Designing a nanobody against a Plectus sambesii CARD domain-containing protein

The target, a CARD domain-containing protein from Plectus sambesii (possibly one domain of it): MPLDETLKRSLDESRKDICADLNMNELVNQYLHDLLSPDEVSDIKDARGSDKTQMFFIAVKKNIRRIITFMIGLKETHHEDRFHYFCTKEFCDKLVSVLDKP

The starting nanobody, numbered sequentially along the chain: QVQLVESGGGLVQAGGSLRLSCAASGRTDYILLMGWFRQAPGKEREIVGAITDIGGYTYYADSVRGRVTISRDYAQNTVYLQMNSLKPEDTAVYYCAALALDPLGGGPFYDFKNYWGQGTQVTVSS

Structure prediction before any mutation:
Amino acid sequence: MPLDETLKRSLDESRKDICADLNMNELVNQYLHDLLSPDEVSDIKDARGSDKTQMFFIAVKKNIRRIITFMIGLKETHHEDRFHYFCTKEFCDKLVSVLDKP
Amino acid sequence: QVQLVESGGGLVQAGGSLRLSCAASGRTDYILLMGWFRQAPGKEREIVGAITDIGGYTYYADSVRGRVTISRDYAQNTVYLQMNSLKPEDTAVYYCAALALDPLGGGPFYDFKNYWGQGTQVTVSS
């Protein structure tokens, strides 16, 4: 199931802050490449400025696996300060429900 | 790929407190959350609470809410369960668990995998 629309809207409002000063080509190449389609990869790498940020973020928020992988990339590139934008009850309830399975 | 070691269990009087620790080692950079579960004799395992690696968000089961606190030491990859106002019905084996991404798992690129410790006994006497 895709993310809740409330969560998506909250993330969209914070897109610029979440993505500030990121090397998006590095994140794509090292963390997200295998999750993104070839067209998504090409479109992000060719885009510039705010269009690049928008294309990157639209691709990342398509499902929970991409969001978690992006967060791992943020951790590995020392941008953990952005994590609070993802810490919602709905997101964390999803993670707890996966842990609680036998 | 992830090893979890619990400590801090033991015998305590009702009304007392205990602090459990869970140290994680191995491939800890893919852990998404860590949690505590317990199983009393003759009962099913139940969640006590959990903490996310990212953001430190905590979840607590209703049966323990207000009496337990989960915290994390990110530098030592250790999660703590502080239990207060302990009751005989809190007697159980307490298990640490971690949810992690498995880069070699099923699906397109990742799957979720659970890792469990061996458990630590908590006994609350009346």

Every structure and binding outcome here is a prediction from a modelled interface, not a measurement.

Step 1. Y57T replaces the binder's CDR2 Tyr57 with the smaller threonine. The starting nanobody cannot be placed reliably on the target, so the tyrosine's partners are unknown. A note on Y57T: predicted binding goes down. The variant cannot be placed either, leaving no contacts to explain the drop, and Tyr57 stays.

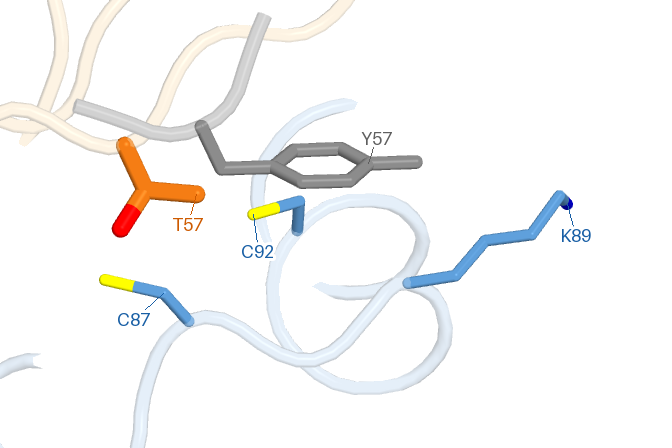
Y57T, with the old side chain in gray, the new one in orange, and target Cys87, Lys89 and Cys92 in blue. Throughout, dashed lines are the polar contacts of just the one model drawn; the text goes by what most predictions agree on, which may be fewer bonds.

Step 2. L33D puts a charged aspartate in place of CDR1 Leu33, whose contacts are likewise unknown. On the matter of L33D, predicted binding suffers. The pose remains uncertain, so a need for hydrophobic surface here is only a guess. Leu33 is retained.

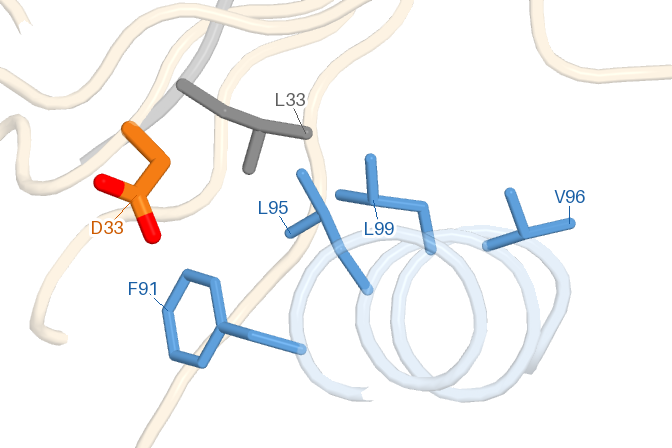
L33D, shown with target Phe91, Leu95, Val96 and Leu99.

Step 3. N114E turns CDR3 Asn114, also without known partners, into a longer, acidic glutamate. With N114E assessed, the binder is predicted to perform like the parent sequence, meaning the best design so far. No dependable pose emerges, and the edit is set aside.

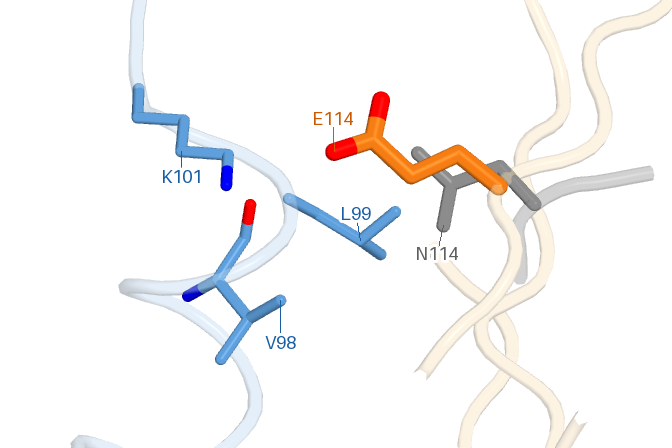
N114E, shown with target Val98, Leu99 and Lys101.

Step 4. I54F exchanges CDR2 Ile54, which has no assignable contacts, for an aromatic phenylalanine. The binding outlook for I54F is likely positive. The model now settles on a pose, with Phe54 against target Met71, Phe83, Phe86, Cys87, Phe91 and Leu95. The broad ring probably fills this hydrophobic patch better than isoleucine can. I54F joins the parent sequence.

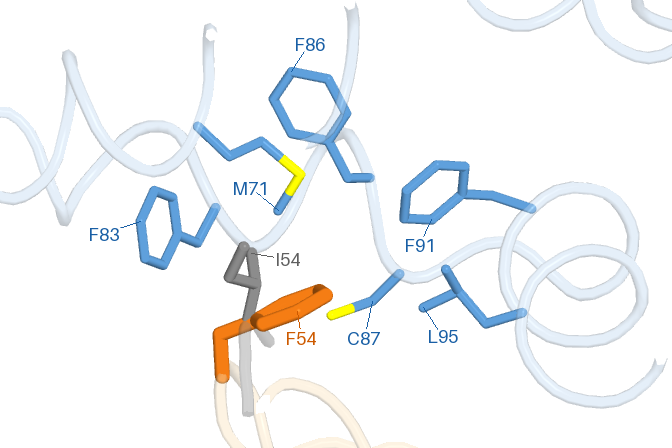
I54F, shown with target Met71, Phe83, Phe86, Cys87, Phe91 and Leu95.

Step 5. N114A trims the binder's Asn114, now resting on target Leu99, to alanine. A note on N114A: modelled binding goes down. Alanine still meets that leucine, but binder Leu32, Phe54 and Tyr57 lose target Ile68, Met71 and Cys87, respectively. Since glutamate is tolerated in the starting background, side-chain size may matter more than the amide for seating the loops. Asn114 stays.

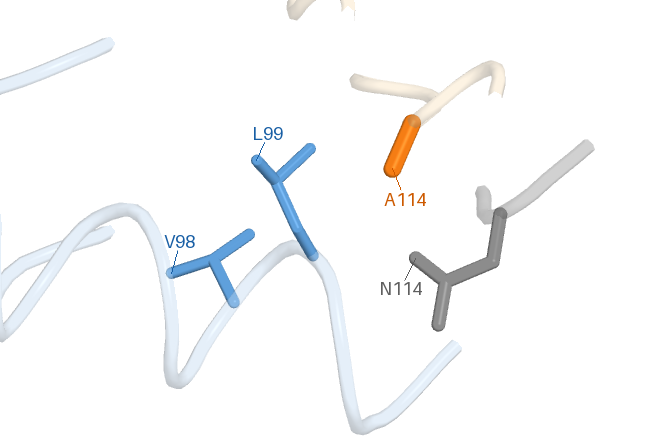
N114A, shown with target Val98 and Leu99.

Step 6. D111G removes the side chain of CDR3 Asp111, which only grazes target Arg65. As for D111G, predicted binding improves. Gly111 merely brushes target Ile68, but binder Asp29 and Tyr30 now lean on target Lys75, and binder Tyr57 hydrogen-bonds to target Asp93. Some packing against target Arg65, Ile68 and Thr88 is given up. Glycine's flexibility may let the nanobody settle more favorably, and the edit is carried forward.

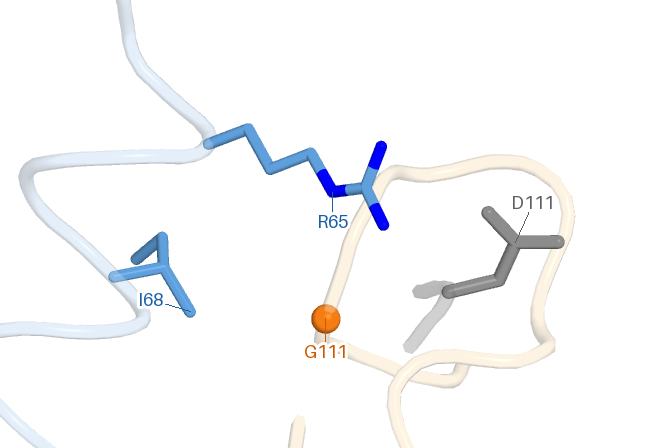
D111G, shown with target Arg65 and Ile68.

Step 7. Y110L substitutes leucine for CDR3 Tyr110, which lies against target Met1 and Arg65. On assessment, Y110L is predicted to underperform the parent sequence. Leucine keeps only Arg65. Despite gains that include a backbone hydrogen bond from binder Pro103 to that arginine, binder Phe54 loses target Phe86 and Leu95. The tyrosine may help hold a pose that keeps Phe54 seated, and it is retained.

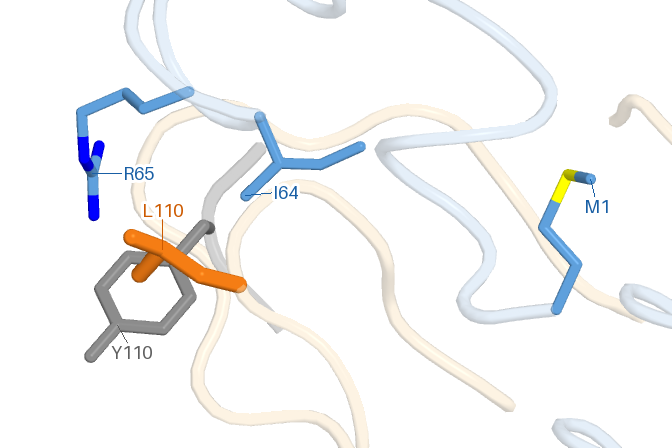
Y110L, shown with target Met1, Ile64 and Arg65.

Step 8. Y30L places leucine at CDR1 Tyr30, which rests on target Lys75 and hydrogen-bonds to target Glu76. The binding outlook for Y30L is likely negative. Leu30 finds no lasting partner, and binder Asp29, Thr52 and Phe54 all lose some packing, although binder Asp53 gains a salt bridge to target Lys75. Leucine presumably lacks the reach and the hydroxyl that suit this charged stretch of helix. Tyr30 stays.

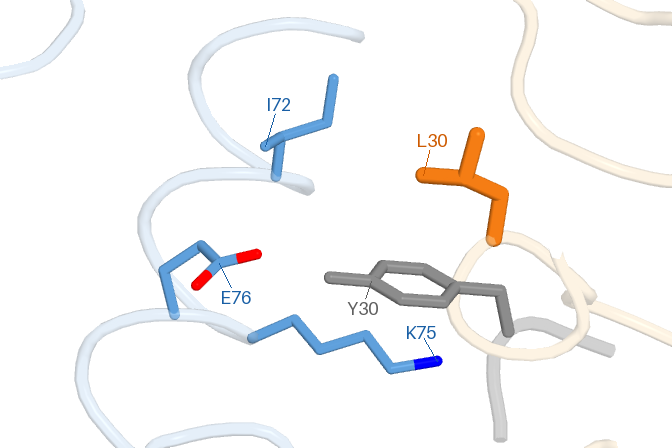
Y30L, shown with target Ile72, Lys75 and Glu76.

Step 9. L32D converts CDR1 Leu32, in contact with target Leu95, to aspartate. A note on L32D: computed binding goes down. Asp32 forms a salt bridge with target Lys75 and touches target Phe83, but binder Leu33 loses target Leu95 and binder Leu99 loses target Val98. The ion pair probably cannot repay the lost packing and the cost of stripping water from a charge. The edit is dropped.

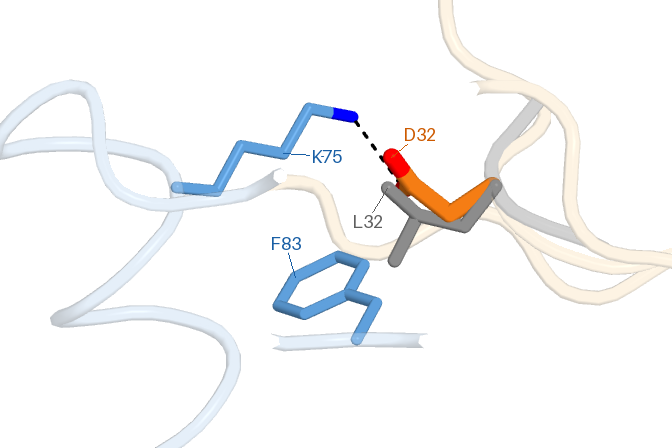
L32D, with the old binder laid onto the new pose, shown with target Lys75 and Phe83.

Step 10. G55L adds a leucine side chain at CDR2 Gly55, which just skims target His84 and Cys87. On the matter of G55L, predicted binding suffers. Leucine touches the same residues just as lightly, while binder Phe54 loses target Phe86 and binder Tyr57 loses its hydrogen bond to target Asp93. Glycine may permit the turn that positions both aromatic neighbors, and it is kept.

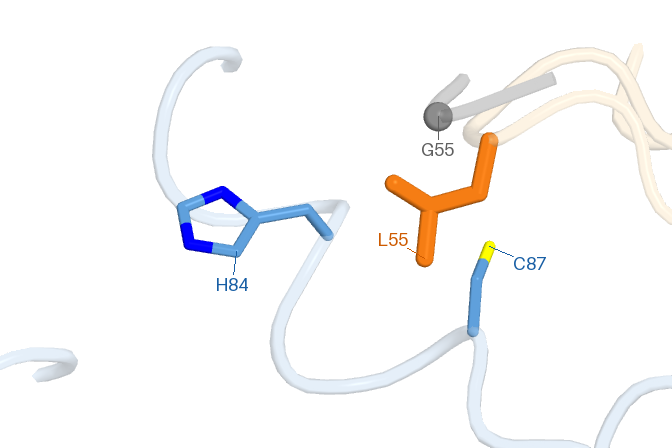
G55L, shown with target His84 and Cys87.

Step 11. L33W enlarges the binder's Leu33, which sits against target Leu95, Val96 and Leu99, to tryptophan. With L33W assessed, the binder is predicted to fall far below the parent sequence. It can no longer be placed reliably. The indole is plausibly too large for the space, and together with L33D this suggests a need for a medium-sized hydrophobic residue. Leu33 remains.

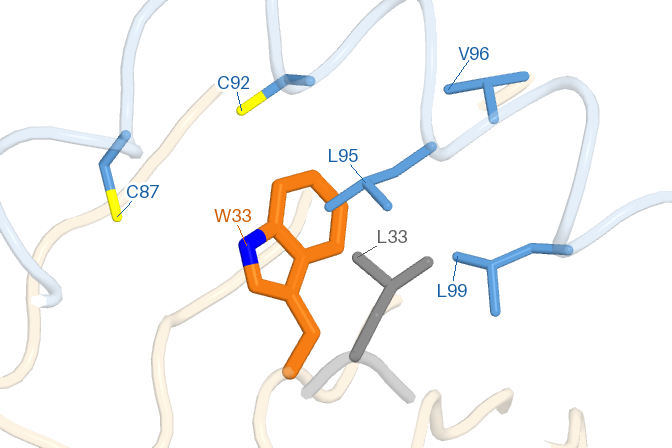
L33W, shown with target Cys87, Cys92, Leu95, Val96 and Leu99.

Step 12. Y30A cuts the binder's Tyr30, the partner of target Lys75 and Glu76, back to alanine. The binding outlook for Y30A is likely negative. Like leucine, alanine makes no persistent contact, and binder Asp53 again pairs with target Lys75. Binder Phe54 also slips from target Phe86 and Leu95. Both replacements point to the value of the ring and its hydroxyl, and Tyr30 is kept.

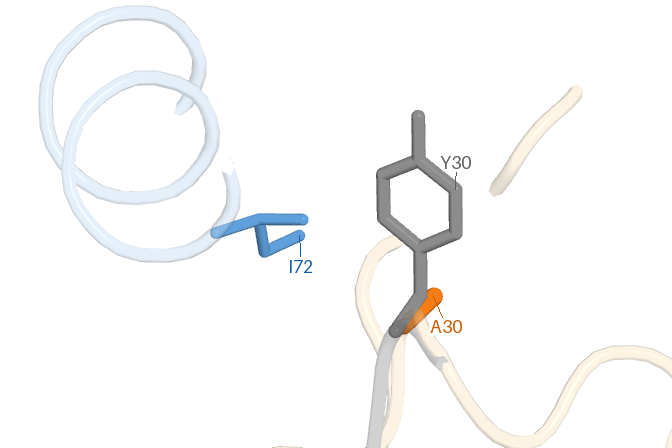
Y30A, with the old binder laid onto the new pose, shown with target Ile72.

Step 13. Y57S swaps in serine for the binder's Tyr57, which lies across target Cys87, Lys89 and Cys92 and hydrogen-bonds to target Asp93. A note on Y57S: predicted binding goes down sharply. No trustworthy pose survives. Serine and the earlier threonine both offer a hydroxyl, so the ring is probably needed to supply packing and carry that group out to the aspartate. Tyr57 stays.

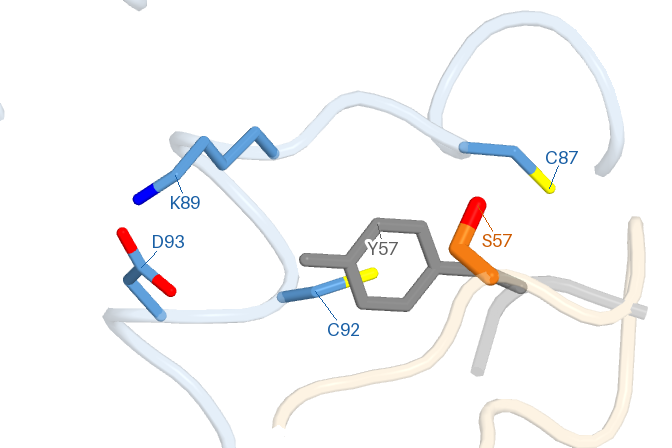
Y57S, shown with target Cys87, Lys89, Cys92 and Asp93.

Step 14. L99V shortens the binder's CDR3 Leu99, which meets Leu95, Val98 and Leu99 of the target. As for L99V, modelled binding suffers. Valine reaches only target Leu99, and binder Leu33 and Phe54 also shed hydrophobic contacts. Leucine's extra length seems necessary to span this helix face, and the edit is discarded.

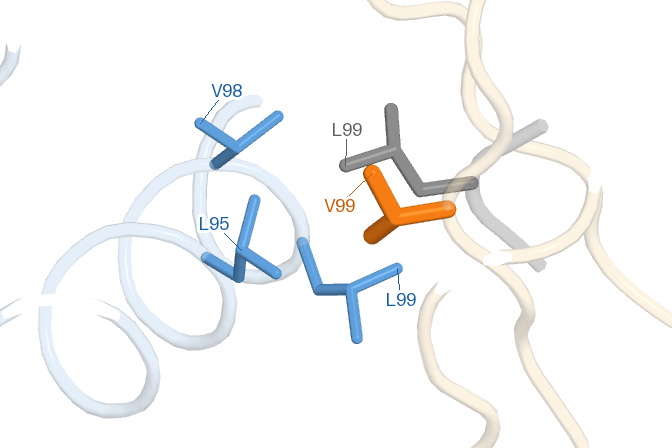
L99V, shown with target Leu95, Val98 and Leu99.

Step 15. D102I replaces CDR3 Asp102, in only glancing contact with target Ile72, with a hydrophobic isoleucine. On assessment, D102I is predicted to underperform the parent sequence by a wide margin. The pose becomes unreliable, which so faint a contact does not explain. Aspartate may support the loop's shape or suit a position exposed to water. Asp102 is retained.

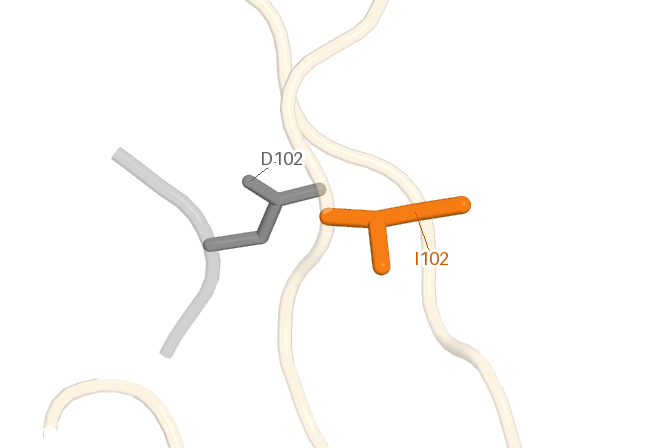
D102I, with no target residue close enough to be drawn.

Step 16. G107S gives a small polar side chain to CDR3 Gly107, which has no consistent contact with the target. The binding outlook for G107S is likely positive. Serine has no regular partner either, so the contacts do not account for the gain, though it might restrain a flexible loop. G107S enters the parent sequence.

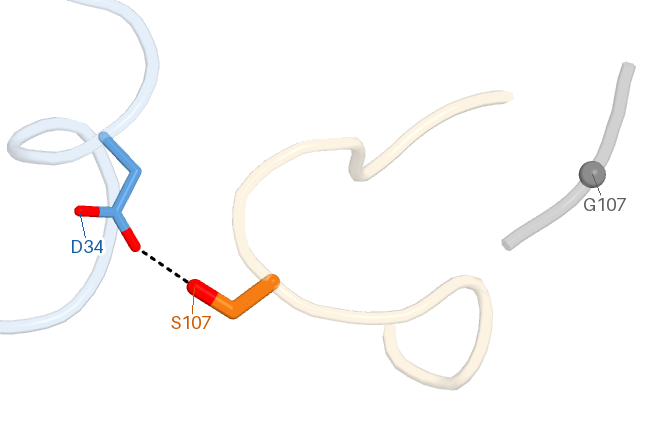
G107S, with the old binder laid onto the new pose, shown with target Asp34.

Step 17. L101F introduces phenylalanine at CDR3 Leu101, which nestles against target Ile68, Met71, Ile72 and Phe83. A note on L101F: predicted binding goes up. Phe101 keeps those partners and adds target Lys75, while binder Phe54 gains target Met71. The larger ring probably covers this hydrophobic surface more fully, outweighing some packing lost by binder Leu32, Leu99 and Phe112. The edit is kept.

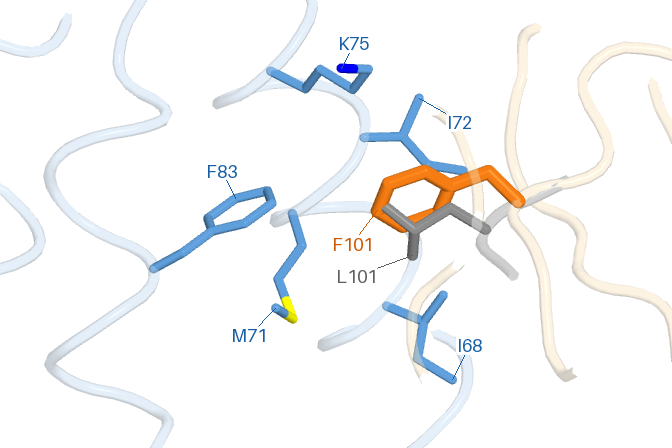
L101F, shown with target Ile68, Met71, Ile72, Lys75 and Phe83.

The best design overall combines I54F, L101F, G107S and D111G. It is predicted to bind far better than the starting nanobody, with moderate confidence in the modelled interface.

Its sequence: QVQLVESGGGLVQAGGSLRLSCAASGRTDYILLMGWFRQAPGKEREIVGAITDFGGYTYYADSVRGRVTISRDYAQNTVYLQMNSLKPEDTAVYYCAALAFDPLGGSPFYGFKNYWGQGTQVTVSS

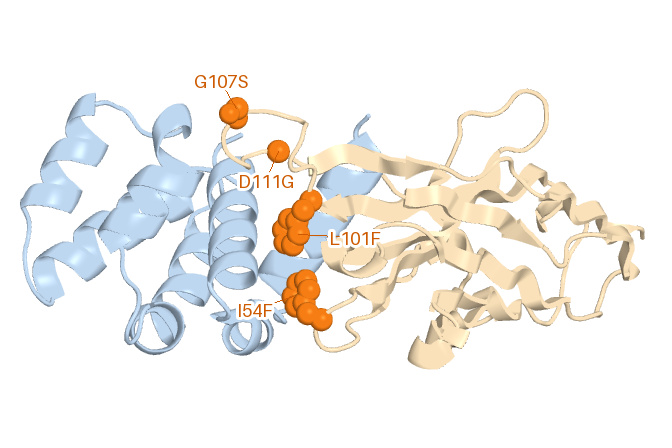
The whole final complex, with the target in pale blue, the binder in pale orange, and side chains that differ from the start as orange spheres.

Against this largely helical site, the predictions favor a hydrophobic center with closely matched side chains. Phenylalanine suits binder position 54, facing target Phe83, Phe86 and Phe91, and position 101, facing target Ile68, Met71 and Ile72. Leucine suits binder positions 33 and 99, along the target helix from Leu95 to Leu99. Around this center, the models favor binder tyrosines: Tyr30 and Tyr57 combine packing with hydrogen bonds to target Glu76 and Asp93, respectively, and Tyr110 ends up against target Leu35.

Binder positions with little direct contact matter too, with the predictions favoring glycine at 55 and 111, aspartate at 102 and serine at 107. They argue against aspartate at 32 or 33, added bulk at 33 or 55, shorter side chains at 99 or 114, and trading those tyrosines for smaller residues. A new salt bridge is not expected to be enough when it comes at the cost of hydrophobic packing.